# Fitting a minibinder to a flavodoxin-like domain

Let's begin with a helical minibinder of 63 residues, resting against a flavodoxin-like domain-containing protein from the Terrabacteria group. Every structure and outcome here is a computed prediction, not an experimental measurement.

The target: MSYAILYNSASGNTRSVADALERALAQAGVEVVWGEIRSGGMEDALALAAPADAVLVGFWCDKGSCTPEVADVLAGLAGKRVFLFGTAGFGGAPEYFEQILGRVREHLPEGAEYLGGAMCQGKMGDAVRARYEAMLAKQPGDARIQAMIENFDAARSHPDADDLARIATAAKQALGL

The starting binder: QKEFDKMSKKEKVKLAIALEEAMFTMIFEDDEEDDDKAIEALDALFNGSPDAIVKLFKFFEGQ

Backbone model:
Amino acid sequence: MSYAILYNSASGNTRSVADALERALAQAGVEVVWGEIRSGGMEDALALAAPADAVLVGFWCDKGSCTPEVADVLAGLAGKRVFLFGTAGFGGAPEYFEQILGRVREHLPEGAEYLGGAMCQGKMGDAVRARYEAMLAKQPGDARIQAMIENFDAARSHPDADDLARIATAAKQALGL
Amino acid sequence: QKEFDKMSKKEKVKLAIALEEAMFTMIFEDDEEDDDKAIEALDALFNGSPDAIVKLFKFFEGQ
């Protein structure tokens, strides 16, 4: 039984999850290949997935879903068992993550078997906080902008060890490992 | 606020996704850094109500 981990990552959050999954699968004694999904890289990613029995696909939340390159790869996974993993900058409500996973799952063709998915919060880039601070300077004391800054600061420590362990456990359970 | 508090969990999640889309567009797709435009987007999304966005983040924390 062989596995492929394919992921797209902007700030390194999703790469950290992919690294943890590779380690968890290797510890379970299975063969794992992994690679990054790059813009224009659909064929290379699908070539990595072709010999695999199951594929773990990693995304970051892009406008409530995934990036176009992830969507393109997902559409090519007919005949595969697929587990989704992802990161988002907003908080950790399970309902929020399940809605995003549902949107990303819609890219899978009818012939793919969805095994489930898991997400965690991920740190955002410093440009985000700088933009929030500039907005706050124009509207001092705005509770909305302050709440966004508080979320940024809370996200800074994510993905953390508990996130990575939880997602790895969910993936192993979905794969029957 | 009365409208947020009456929202289902599913409706609150849809609002969170709309907020994420607006902020992503503002930060990564805006040709110029225009903070007035970003503030206008927050106003449009929440009708200028700071209570809704604060309650939304507290909803996430209450998990």

The binder's second helix runs from target Glu95 and Tyr96, past the loop bearing Lys63, to Arg131. Its third helix lies along target Met135 and Lys138. Its fourth crosses target Arg144 and Met148 to reach the loop from Phe90 to Ala93. At each step, we mutate the best design so far and compare the result with it.

## Along the fourth helix

We first evaluate p.Pro50Leu, replacing a binder proline that rests against target Arg144. This binder is predicted to bind more weakly than the starting design. It yields no reliable pose, so contacts cannot tell us why, and we keep proline.

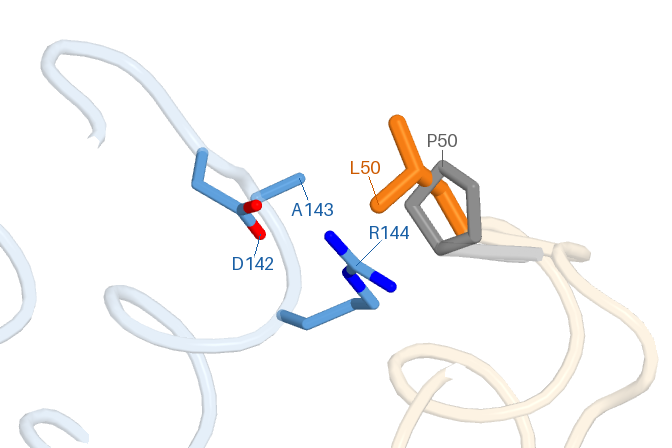
The p.Pro50Leu site, with the old side chain gray, the new one orange, and target Asp142, Ala143 and Arg144 blue. In every panel, a dashed line is a polar contact in that particular model; a bond that most other predictions lack is treated as absent in the text.

Farther along, binder Phe60 touches target Phe90, Gly91, Ala93 and Tyr96. With p.Phe60Leu applied, predicted binding is greatly enhanced. Leucine still meets Phe90 and Tyr96, and its backbone now hydrogen-bonds to the backbone of target Gly92 and Ala93. The smaller side chain probably lets the main chains approach while preserving hydrophobic contact. We carry Leu60 forward.

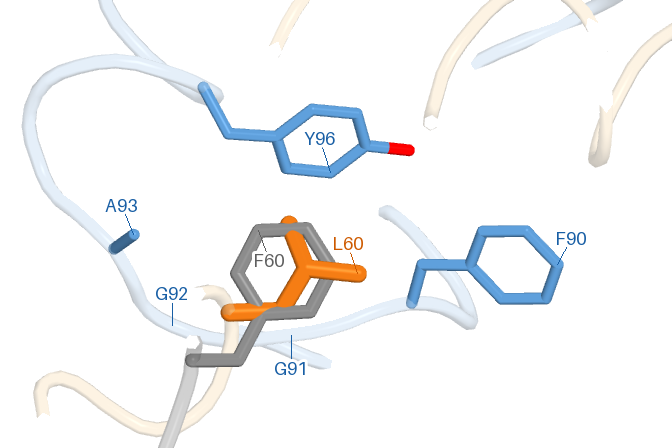
The p.Phe60Leu site beside target Phe90, Gly91, Gly92, Ala93 and Tyr96.

Next, p.Phe57Tyr adds a hydroxyl to a binder ring that sits among target Phe90, Ala147, Met148 and Asn151. The variant is expected to associate less readily than the best design so far. Tyrosine has the same neighbours, so the cost may lie in taking its hydroxyl out of water without supplying a hydrogen-bond partner.

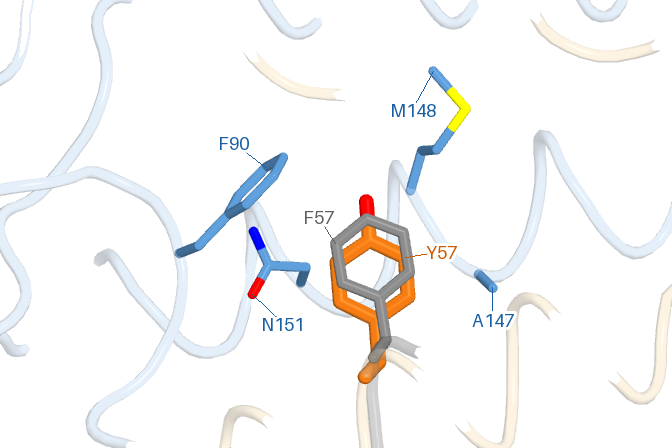
The p.Phe57Tyr site among target Phe90, Ala147, Met148 and Asn151.

## Across the second and third helices

In the third helix, binder Leu42 lies against target Arg144 and Met148. The p.Leu42Ile variant is modelled to engage the target less strongly than the best design so far. Isoleucine retains only Met148, and nearby contacts rearrange, with binder Ile53 losing that same methionine. Branching closer to the backbone may fit this space less well.

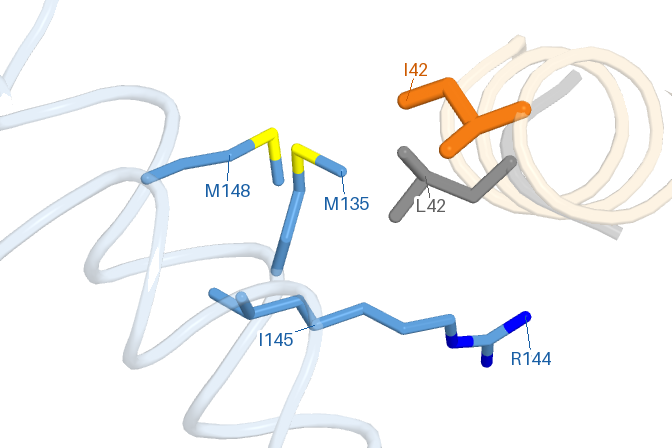
The p.Leu42Ile site with target Met135, Arg144, Ile145 and Met148.

At the end of the second helix, binder Phe28 only grazes target Val128. Compared with the best design so far, the binder carrying p.Phe28Glu shows a gain in predicted affinity. Glutamate forms a salt bridge with target Lys63, although it also approaches the negatively charged Asp62. Trading an underused hydrophobic ring for a polar partner to this loop seems to outweigh the repulsion. Glu28 joins Leu60.

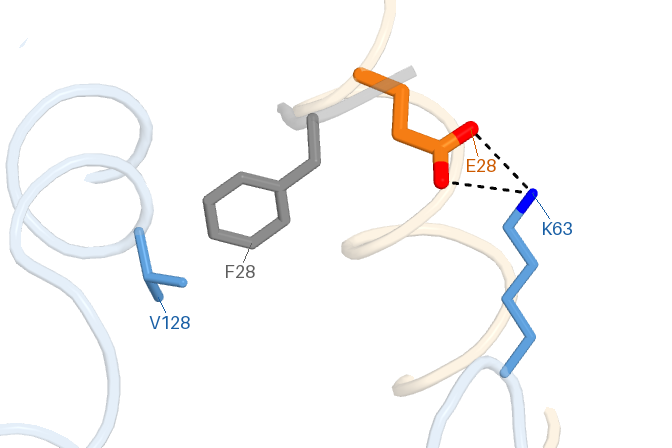
The p.Phe28Glu site with target Lys63 and Val128.

Back in the third helix, binder Ile39 touches target Met135, Lys138 and Gln139. Carrying p.Ile39Val, the binder is predicted to bind worse than the best design so far. Valine keeps Met135 and Gln139 but loses Lys138, which suggests that isoleucine's extra carbon provides useful reach.

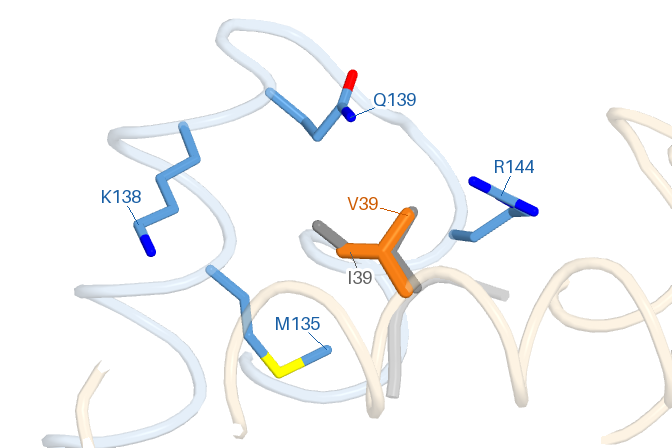
The p.Ile39Val site with target Met135, Lys138, Gln139 and Arg144.

Now we evaluate p.Val13Leu + p.Ile17Met in the second helix. Both original residues touch target Tyr96 and Gln99, and the valine also meets Glu95. This binder is expected to bind more weakly than the best design so far. Leucine loses Gln99, while methionine adds target Gly64, Ile100 and Arg103. Elsewhere, binder Met23 and Leu42 leave target Met135. The new side chains may shift how the binder sits, but this step cannot separate their effects.

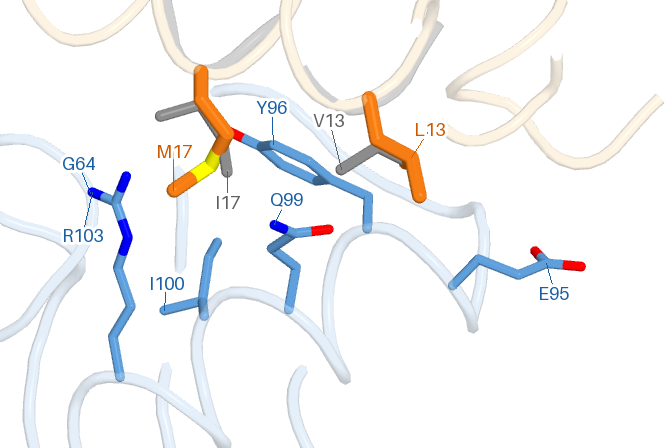
The p.Val13Leu + p.Ile17Met sites with target Gly64, Glu95, Tyr96, Gln99, Ile100 and Arg103.

## Where the third and fourth helices meet the target

Consider p.Ile53Phe + p.Leu60Met. Binder Ile53 rests on target Arg144 and Met148, and binder Leu60 on target Phe90 and Tyr96. With both applied, predicted binding is sharply reduced. Phenylalanine keeps isoleucine's partners, while methionine keeps Tyr96 and the backbone hydrogen bonds but loses Phe90. Crowding at position 53, poorer packing at 60, or both could be responsible.

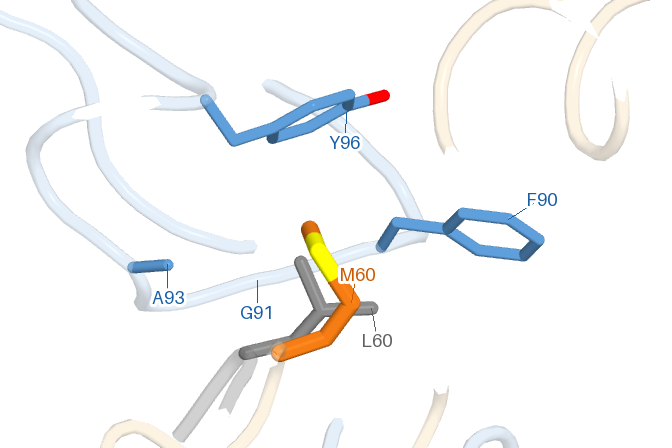
The p.Leu60Met mutation beside target Phe90, Gly91, Ala93 and Tyr96.

The mutation p.Asp35Trp replaces a third-helix aspartate that forms a salt bridge with target Arg131 and touches Lys138. The variant is predicted to associate about as readily as the best design so far. Tryptophan lies against target Ala134 and Lys138, perhaps making up in packing what it loses in charge pairing. A tie is not carried forward, so Asp35 stays.

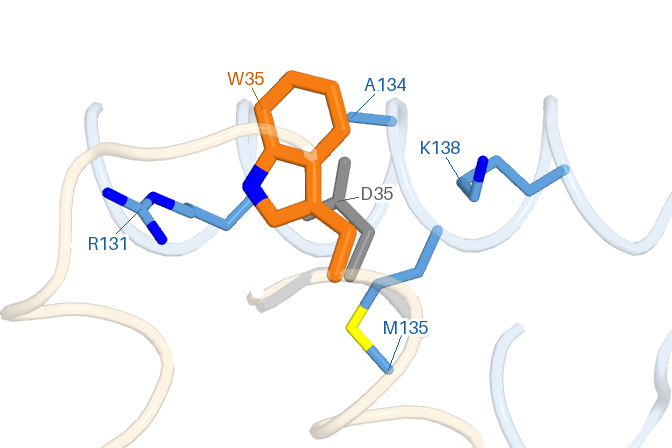
The p.Asp35Trp site with target Arg131, Ala134, Met135 and Lys138.

We return to binder Pro50, now only brushing target Arg144. The p.Pro50Arg variant is modelled to engage the target about as strongly as the best design so far. Arginine lies along target Asp142, Ala143 and Arg144, forms a salt bridge with Asp142 and hydrogen-bonds to the Gly141 backbone. Meanwhile, binder Glu28 loses its bridge to target Lys63, which may offset those gains.

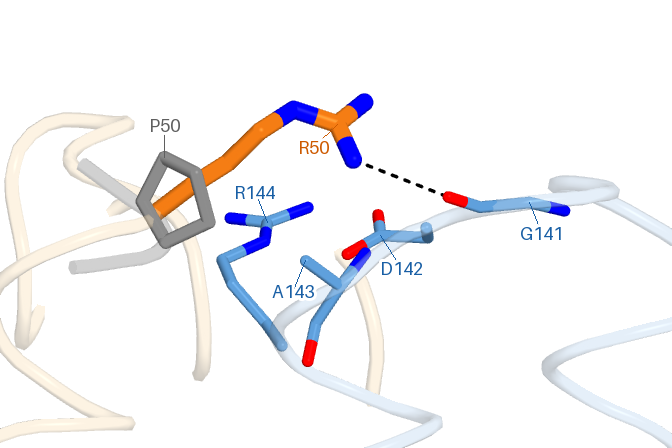
The p.Pro50Arg site with target Gly141, Asp142, Ala143 and Arg144.

Binder Phe59, in the fourth helix, leans on target Ala93. Compared with the best design so far, the binder carrying p.Phe59Tyr shows essentially no change in computed affinity. Tyrosine keeps that contact and adds a hydrogen bond to target Glu95. Such a bond may bring little when water can already satisfy both partners.

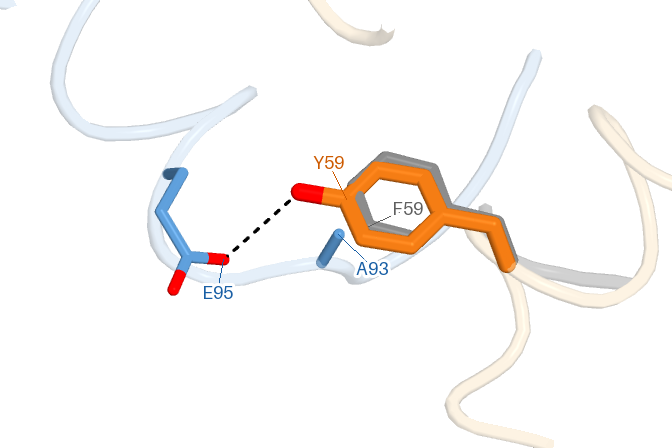
The p.Phe59Tyr site with target Ala93 and Glu95.

## Around the target's Lys63 loop and Met135

Take p.Glu20Leu + p.Phe59Tyr. Binder Glu20, in the second helix, hydrogen-bonds to the backbone of target Gly64 and touches Phe90, while binder Phe59 meets target Ala93. Carrying both mutations, the binder is predicted to bind far worse than the best design so far. There is no dependable pose to inspect. Because the tyrosine alone makes little difference, replacing Glu20 is the likely cause.

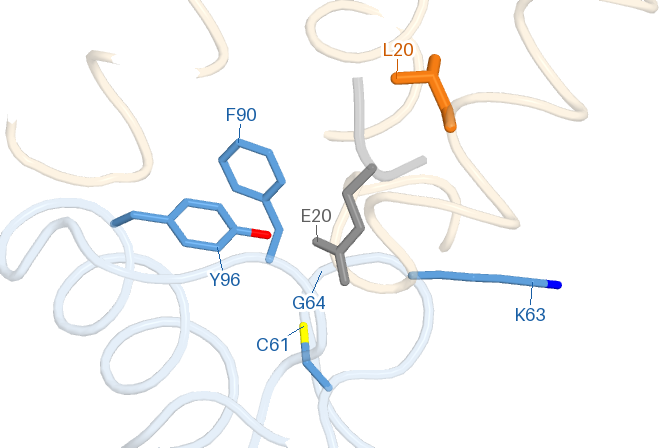
The p.Glu20Leu mutation with target Cys61, Lys63, Gly64, Phe90 and Tyr96.

We next evaluate p.Phe24Ser + p.Asp36Glu. Binder Phe24 touches target Trp60 and Lys63, and binder Asp36 forms a salt bridge with target Lys138. This binder is expected to bind about as strongly as the best design so far. Yet serine hardly reaches Lys63, and glutamate only skims Lys138. The original contacts may contribute little, though we see these mutations only together.

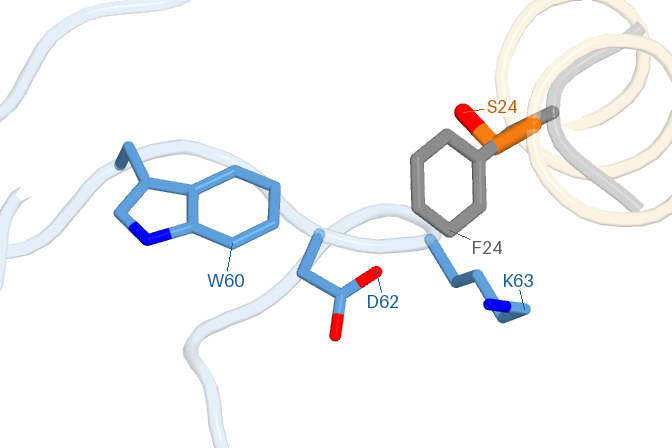
The p.Phe24Ser mutation with target Trp60, Asp62 and Lys63.

In the third helix, binder Ala38 sits against target Met135. With p.Ala38Val applied, predicted binding is reduced. Valine still touches Met135, but binder Met23 and Ile39 lose that residue as Asp35 gains it. The added bulk probably disturbs the packing around the target's methionine, and valine is also less suited to a helix than alanine.

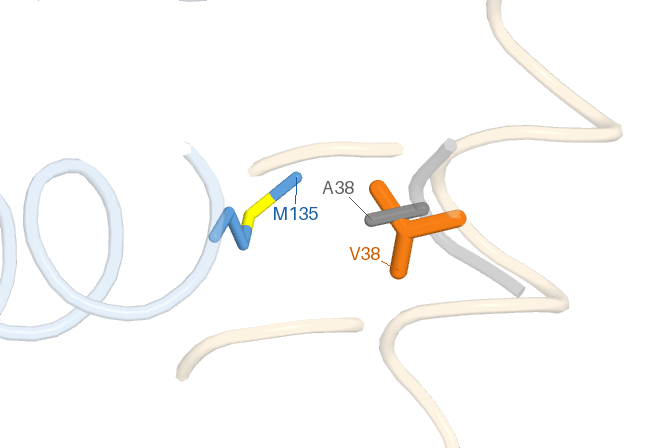
The p.Ala38Val site beside target Met135.

Now p.Glu20Arg reverses the charge of the binder residue that meets target Phe90 and the Gly64 backbone. The variant is predicted to associate far less readily than the best design so far. Arginine keeps Phe90 but loses the hydrogen bond. A carboxylate can accept a hydrogen bond from a backbone amide, whereas neither an arginine nor a leucine side chain can. That plausibly explains both results at this position.

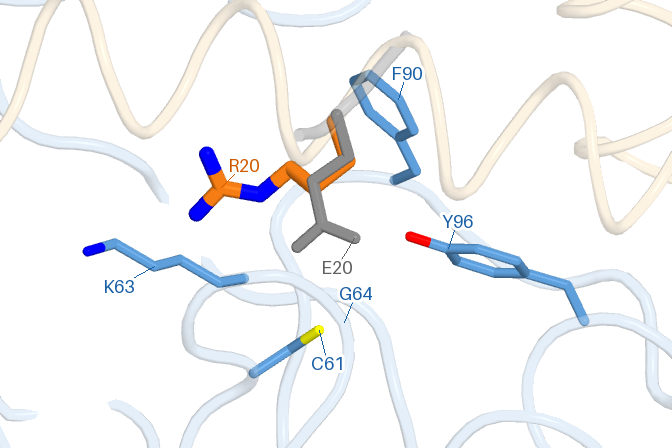
The p.Glu20Arg site with target Cys61, Lys63, Gly64, Phe90 and Tyr96.

Binder Glu28 pairs with target Lys63 close to Asp62, while binder Glu29, in the following loop, lightly touches target Arg131. The p.Glu28Gln + p.Glu29Ser variant is modelled to engage the target more strongly than the best design so far. Glutamine hydrogen-bonds to both Asp62 and Lys63, and serine makes a backbone hydrogen bond with Arg131. Relieving repulsion while keeping polar contact is a reasonable explanation, although neither mutation can take the credit alone. We carry both forward.

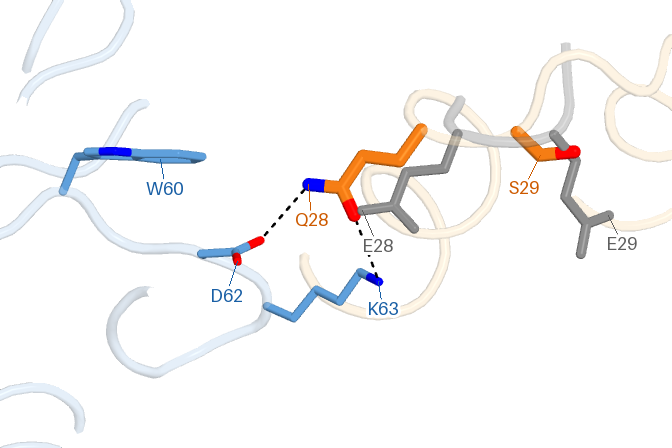
The p.Glu28Gln + p.Glu29Ser sites with target Trp60, Asp62 and Lys63.

## Beside the target's Tyr96 helix

Binder Ile17 touches target Tyr96 and Gln99, whereas binder Glu61, in the fourth helix, has no consistent partner. Compared with the best design so far, the binder carrying p.Ile17Met + p.Glu61Asn shows no appreciable change in predicted affinity. Methionine adds target Gly64 and Arg103, and asparagine grazes target Phe90, Gln121 and Asn151. Binder Glu21 loses its salt bridge with Arg103, perhaps cancelling any benefit. This tie hints that Leu13 was the trouble in the earlier pairing with Met17, though the backgrounds differ. We keep neither mutation.

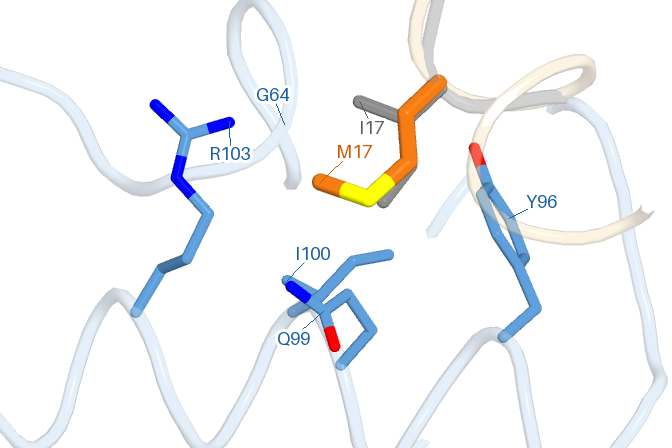
The p.Ile17Met mutation with target Gly64, Tyr96, Gln99, Ile100 and Arg103.

## The whole interface

The best design overall carries p.Phe28Gln + p.Glu29Ser + p.Phe60Leu. It is predicted to bind far better than the starting design, and its interface is modelled with confidence.

Its sequence: QKEFDKMSKKEKVKLAIALEEAMFTMIQSDDEEDDDKAIEALDALFNGSPDAIVKLFKFLEGQ

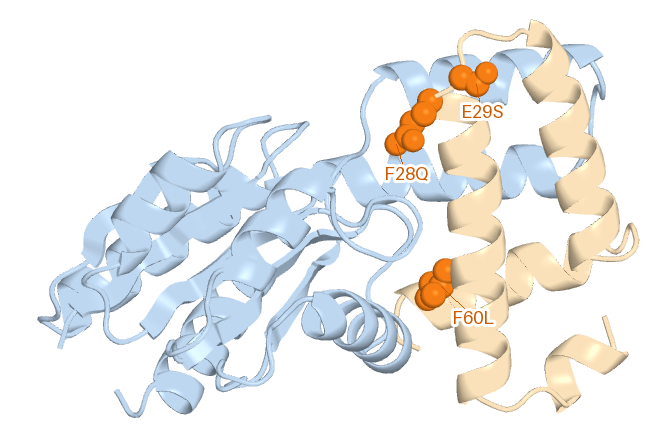
The final complex, with the target pale blue, the binder pale orange, and the side chains of p.Phe28Gln + p.Glu29Ser + p.Phe60Leu as orange spheres.

So what does this target want? The predictions favor hydrogen bonds to the backbone of its loops. Keep glutamate at binder position 20, facing the backbone of target Lys63 and Gly64. Use leucine at 60, where it touches target Phe90 and Tyr96 while its main chain pairs with Gly92 and Ala93. At 28 and 29, the favored pair is neutral and polar: glutamine for target Asp62 and Lys63, and serine beside Arg131.

On the hydrophobic surfaces, the predictions favor particular shapes: binder Phe57 and Leu42 against target Met148, a small Ala38 against target Met135, and Ile39 reaching target Lys138. Binder Val13 and Ile53 are sensible to retain, though that evidence comes only from paired mutations.

The predictions argue against leucine or arginine at binder position 20, leucine at 50, a hydroxyl on the ring at 57, and branching next to the backbone at 38 or 42. New contacts from positions 35, 50 and 59 leave predicted binding about level, so judge each added contact together with what changes across the rest of the interface.